Mutating an antibody Fv against a Streptomyces carrier domain

The target is a carrier domain-containing protein from Streptomyces filamentosus: MTPSPRSATAAPTQEEATALVAGLLARLLELSPQDVDPGIPVSAYGIDSATSTLLAHEIEDACGIAVDLELLLGGPTVAEIAAEVTAGSRPARP

The starting Fv, numbered sequentially along each chain, is: VH: EVQLLESGGGLVQPGGSLRLSCAASGFTFLNLRISWVRQAPGKGLELVSDILDIGGYVATYYSDSVKDRFTISRDDSKNTLYLQMNSLRAEDTAVYYCTVKHLNILEYWGQGTLVTVSS VL: DIQLTQSPSSLSASVGDRVTITCRASQSLDYNGIIKLHWYQQKPGKAPKLLIYRASNLQSGVPSRFSGSGSGTDFTLTISSLQPEDFATYYCQHSRRGKFTFGGGTKVEIK

Every structure and binding outcome here is a computational prediction, not a measurement.

Carrying heavy-chain L52M and L103I with light-chain I34P and G98K, the binder is predicted to bind less well than the parent sequence. The original residues touch target A62, E58, T53/L54/H57 and E60, respectively. The mutant has no reliable pose, so contacts cannot explain the loss.

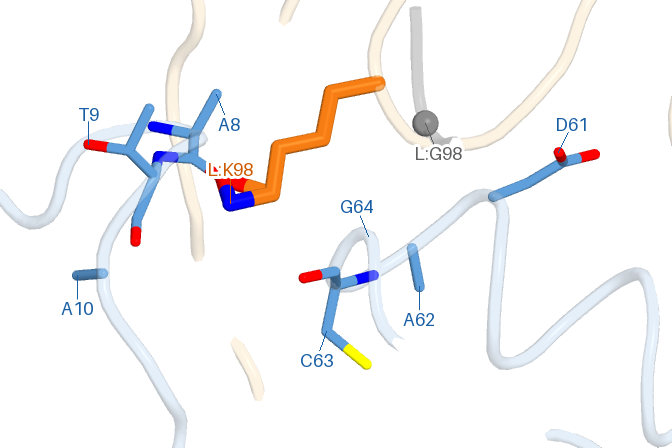
Light-chain G98K near target D61 to G64, with the old side chain gray, the new one orange and target residues blue. Dashes in these pictures mark polar contacts in a single prediction; the text goes by what most predictions agree on, which may be fewer bonds.

Next, the binding call for heavy-chain N104F with light-chain Y31H is no predicted change. Heavy-chain F104, in CDR-H3, trades hydrogen bonds to target H57 and D61 for packing on L54, H57 and E58. Light-chain H31 hydrogen-bonds to target H57 and E60 but loses the tyrosine's reach to A56, A66 and V67. The pose shifts, and the parent sequence stays.

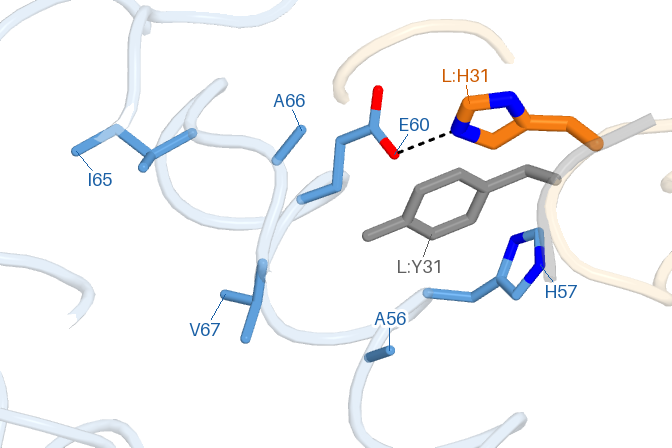
Light-chain Y31H with target A56, H57, E60, A66 and V67.

Heavy-chain I54Y is a predicted loss for binding. The CDR-H2 isoleucine lies against target L20, G23 and L24, a nonpolar helical patch. Tyrosine may be too bulky there, though the mutant yields no dependable pose to confirm this.

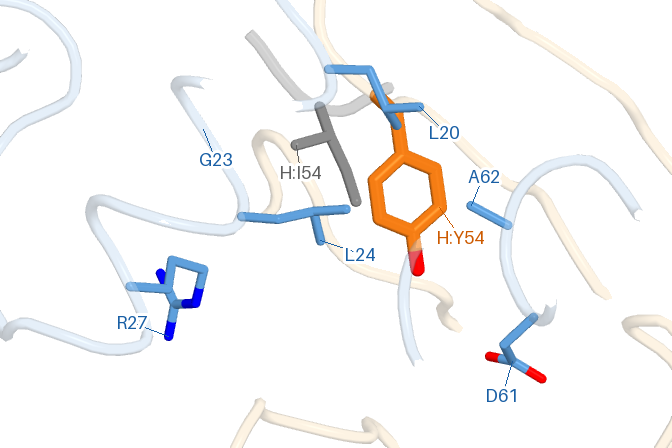
Heavy-chain I54Y with target L20, G23, L24 and R27.

With heavy-chain L32Y, L52D and Y57W plus light-chain N32Q, predicted binding improves. Heavy-chain D52 gives up packing on target A62 for a salt bridge to R27. Heavy-chain W57 still covers target E16 and L20, while Y32, like the leucine, only grazes R27. The longer light-chain Q32 hydrogen-bonds to the backbone of target V67 and L69. The new polar pairings plausibly help, but no mutation is isolated. All four enter the parent sequence.

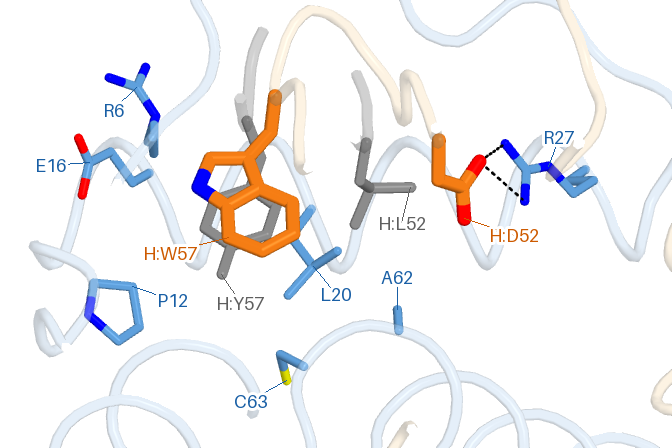
Heavy-chain Y57W and L52D with target P12, E16, L20, R27 and A62.

For heavy-chain I54R, the predicted binding call is a loss. Arginine still touches target L20 and L24 but brings a positive charge close to R27. The pose shifts and the heavy-chain D52 salt bridge disappears, suggesting that repulsion disturbs this site.

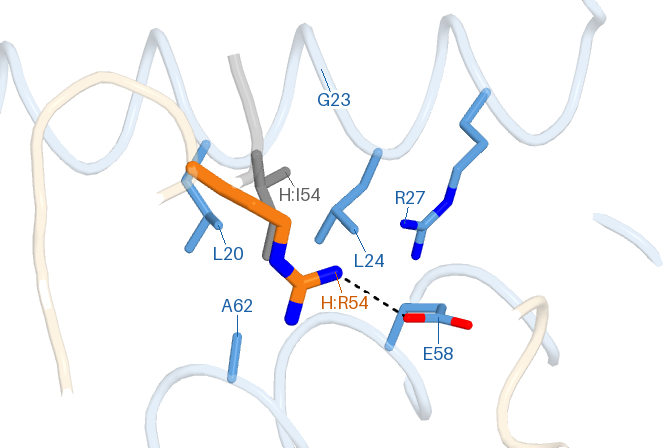
Heavy-chain I54R with target L20, G23, L24 and R27.

Heavy-chain N104F, now alone, is a predicted gain for binding and is kept. Asparagine's hydrogen bonds to target E58 and D61 give way to a ring packed on L54, H57 and E58. Covering this helix face appears to be worth more than those bonds. Light-chain Y31H may have masked the benefit earlier, although the parent sequence also differed then.

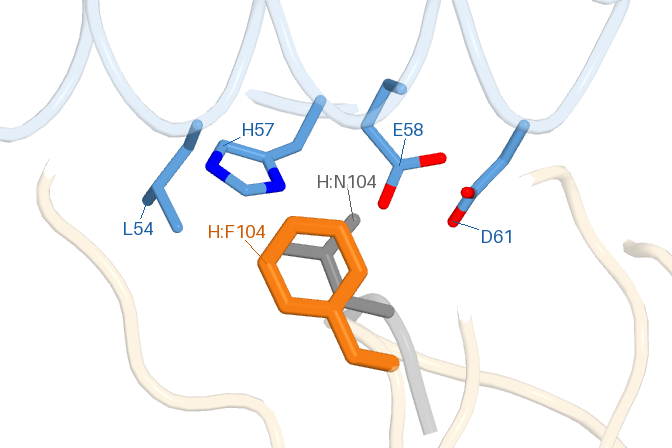
Heavy-chain N104F with target L54, H57, E58 and D61.

Given heavy-chain Y32S, D52L, G56N and F104W, the binder is expected to bind less well. Heavy-chain L52 packs on target A62 and C63 instead of pairing with R27, and W104 only brushes E58. Heavy-chain S32 makes no lasting contact, while N56 reaches target E16. The pose shifts, and two useful interactions are lost together, so either could be responsible.

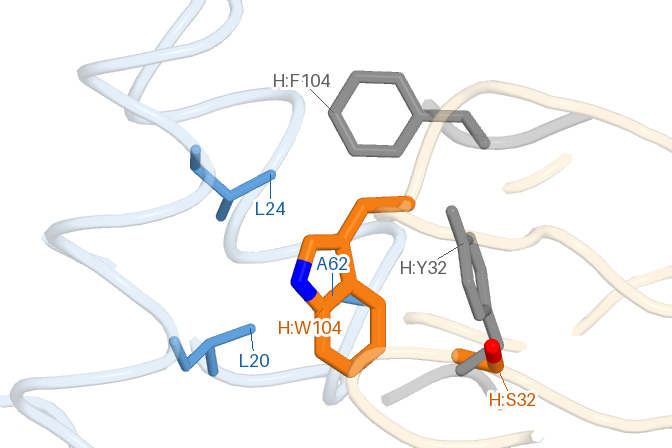
Heavy-chain F104W and Y32S, with the old binder laid onto the new pose, and target L20, L24 and A62.

The computed binding call for heavy-chain I54V is no change. Valine covers target L20, G23 and L24 just as isoleucine does. Taken with tyrosine and arginine, this suggests that the patch suits a compact aliphatic side chain. The parent sequence retains isoleucine.

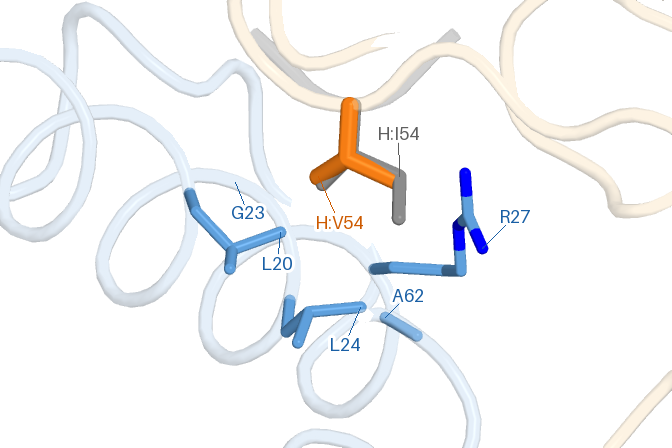
Heavy-chain I54V with target L20, G23 and L24.

Heavy-chain Y32I with D52M is a modelled loss for binding. Position 32 remains at the fringe of target R27, whereas methionine replaces the R27 salt bridge with packing on A62, and the pose moves. The missing charge pair is the likelier cause.

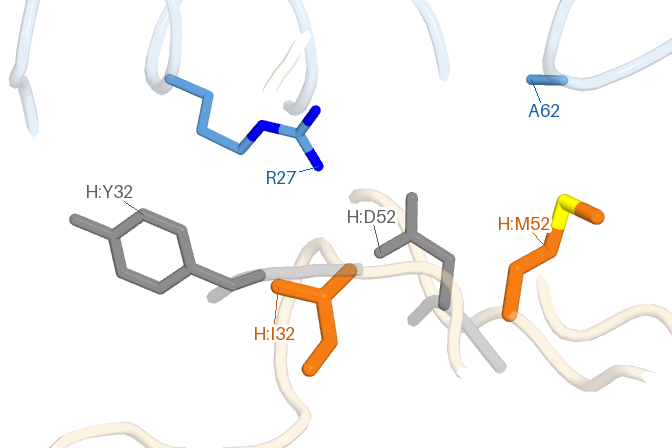
Heavy-chain D52M and Y32I with target R27 and A62.

Carrying heavy-chain D52P, G55S and W57P with light-chain I34V, the binder is greatly impaired in predicted binding. Heavy-chain P52 has no stable contact, S55 skims the target's N-terminal region, and P57 leaves E16 and L20. Light-chain V34 loses target T53. Two prolines may distort CDR-H2, and in the shifted pose heavy-chain I54 slides off target G23 and L24.

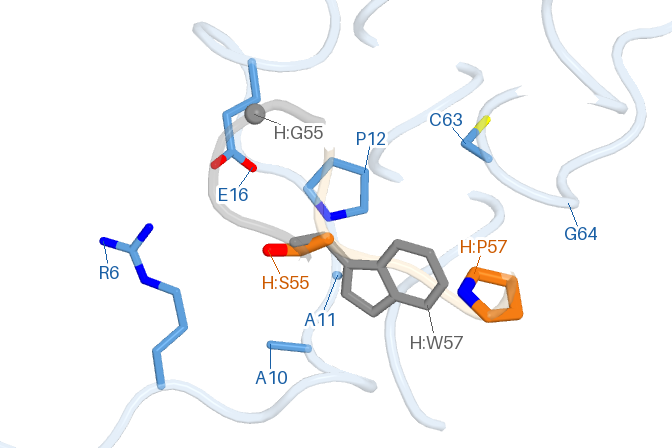
Heavy-chain W57P and G55S, with the old binder laid onto the new pose, and target P12, E16, C63 and G64.

For light-chain I34P with R96G, the binding call is a large predicted loss. Proline retains only target L54 from the isoleucine's T53, L54 and H57, and nearby light-chain Y31 loses bonds to H57 and E60. Light-chain position 96 is marginal before and after, so disruption of CDR-L1 seems the better explanation.

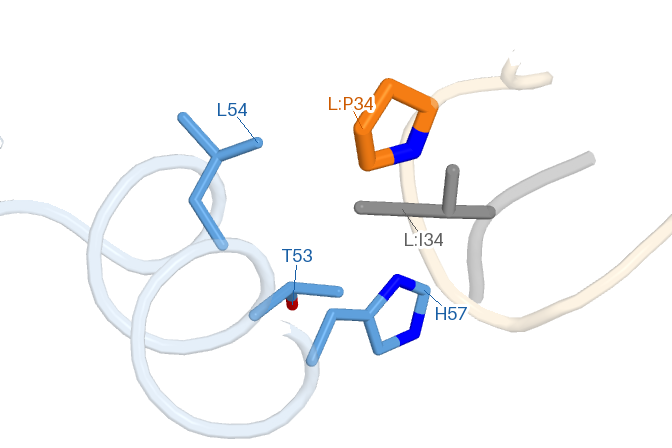
Light-chain I34P with target T53, L54 and H57.

Light-chain I34L with R97G is a predicted gain for binding, and both are carried forward. Leucine packs on target T53 and H57, and light-chain Q32 gains a backbone partner in target L69. Glycine gives up the arginine's salt bridge to target E60 but keeps the backbone hydrogen bond to D61. That bridge appears dispensable, although the contacts do not clearly account for the gain.

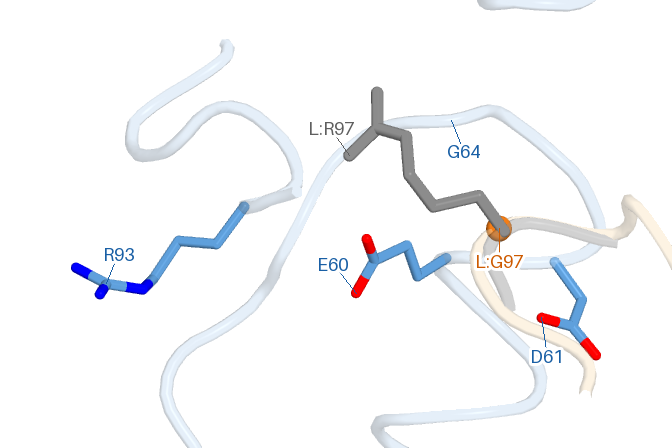
Light-chain R97G with target E60, D61 and G64.

With light-chain L34H, predicted binding is much weaker than in the parent sequence. Histidine still touches target T53 and H57, but the pose shifts, light-chain Q32 leaves H57, and light-chain Y31 loses its hydrogen bond to E60. A polar ring probably fits less well here than a flexible aliphatic group, unsettling its neighbors.

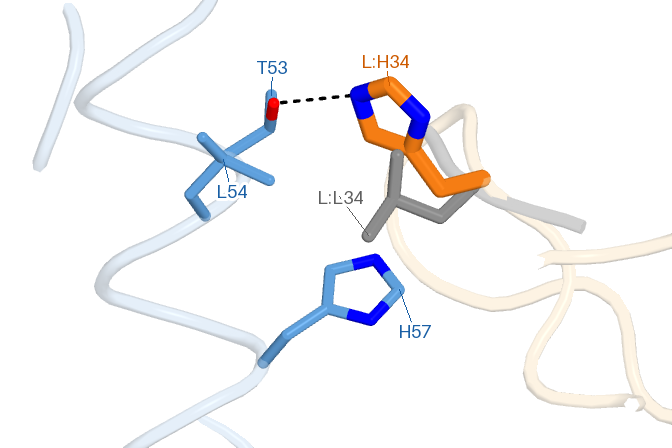
Light-chain L34H with target T53, L54 and H57.

The call for heavy-chain Y32D and R33K with light-chain K36H and G98Y is a large loss in predicted binding. Heavy-chain D32 stays peripheral, and K33 gains a salt bridge to target D61. However, light-chain H36 loses the lysine's bridge to D61, and light-chain positions 97 and 98 lose their backbone bonds to it as Y98 packs on target P94 in a shifted pose. One new bridge seemingly cannot replace that network.

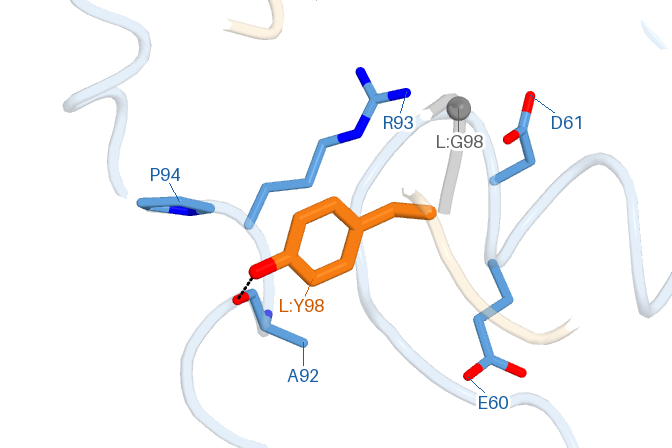
Light-chain G98Y with target E60, D61 and P94.

Heavy-chain D53K with light-chain L34V is a computed loss for binding. Lysine loses the backbone hydrogen bond to target R27 and adds like charge near it. The shorter valine holds target H57 but not T53, and light-chain Q32 lets go of V67 and L69. Either mutation could be the cause.

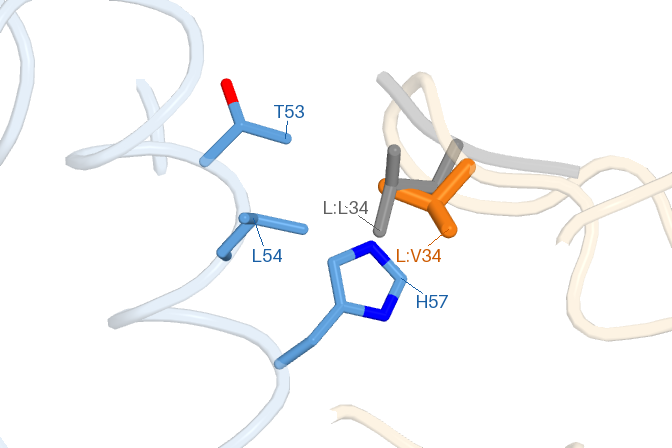
Light-chain L34V with target T53, L54 and H57.

Carrying heavy-chain L30S and D53V, the binder improves in predicted binding, and both mutations are kept. In CDR-H1, S30 makes a backbone hydrogen bond to target R27, which leucine only skirted. Heavy-chain V53 preserves the aspartate's backbone bond, so that bond needs no acidic side chain, and I54 now packs on R27 too. The loops may settle more closely around this arginine.

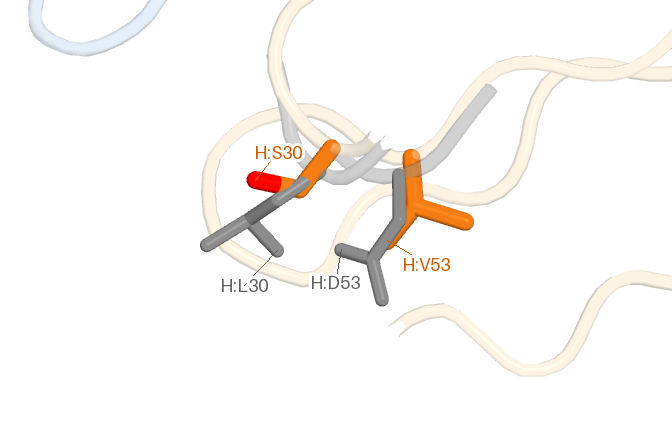
Heavy-chain D53V and L30S, with no target residue close enough to be drawn.

The predicted binding call for light-chain G98D is no change. Aspartate loses the glycine's backbone hydrogen bond to target D61, which suggests that this one bond is expendable. Glycine remains in the parent sequence.

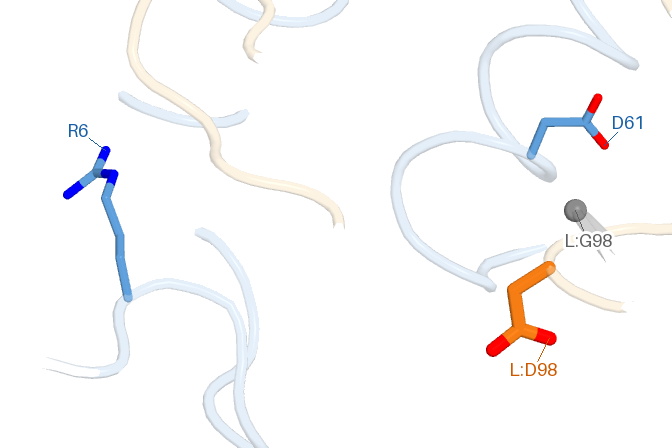
Light-chain G98D with target R6 and D61.

Heavy-chain L103R and F104Y with light-chain Y31W and L34W amount to a large predicted loss for binding. Heavy-chain R103 stays marginal, and Y104 loses the phenylalanine's packing on target L54, H57 and E58. Both light-chain tryptophans pack on that helix, but W31 lacks the tyrosine's hydrogen bonds to H57 and E60. The added bulk may force the shift in pose, which also costs contacts with target R27.

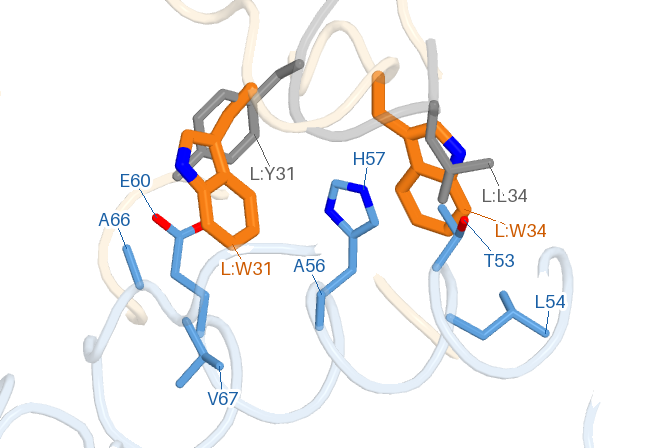
Light-chain Y31W and L34W with target T53, L54, H57, E60 and A66.

The best design is the parent sequence left by the L30S and D53V step. It is predicted to bind far better than the start, with a confidently modelled interface: VH: EVQLLESGGGLVQPGGSLRLSCAASGFTFSNYRISWVRQAPGKGLELVSDIDVIGGWVATYYSDSVKDRFTISRDDSKNTLYLQMNSLRAEDTAVYYCTVKHLFILEYWGQGTLVTVSS VL: DIQLTQSPSSLSASVGDRVTITCRASQSLDYQGLIKLHWYQQKPGKAPKLLIYRASNLQSGVPSRFSGSGSGTDFTLTISSLQPEDFATYYCQHSRGGKFTFGGGTKVEIK

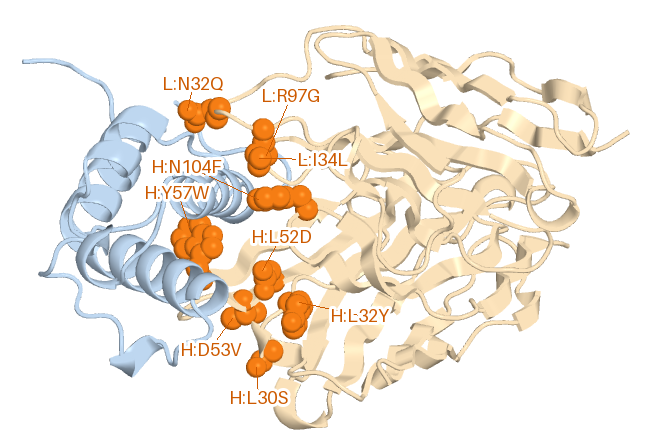
The final complex, with the target pale blue, the binder pale orange and side chains that differ from the start as orange spheres.

The predictions favor a binder that holds two helical faces of this target. At the first, they favor isoleucine or valine at heavy-chain 54 against target L20, G23 and L24, with heavy-chain W57 covering P12, E16 and L20. Target R27 is best met by heavy-chain D52 and backbone hydrogen bonds from heavy-chain 30, 31 and 53.

At the second face, they favor phenylalanine at heavy-chain 104 over target L54, H57 and E58, and leucine or isoleucine at light-chain 34 against T53 and H57. Light-chain Y31 and Q32 supply hydrogen bonds to target H57, E60 and the V67 and L69 backbone, while heavy-chain K101 and light-chain K36 pair with target D61.

They disfavor tyrosine or arginine at heavy-chain 54 and histidine at light-chain 34. On weaker evidence, from combined mutations, they also disfavor removing heavy-chain D52 or light-chain K36, enlarging heavy-chain F104, and placing prolines in CDR-H2 or at light-chain 34.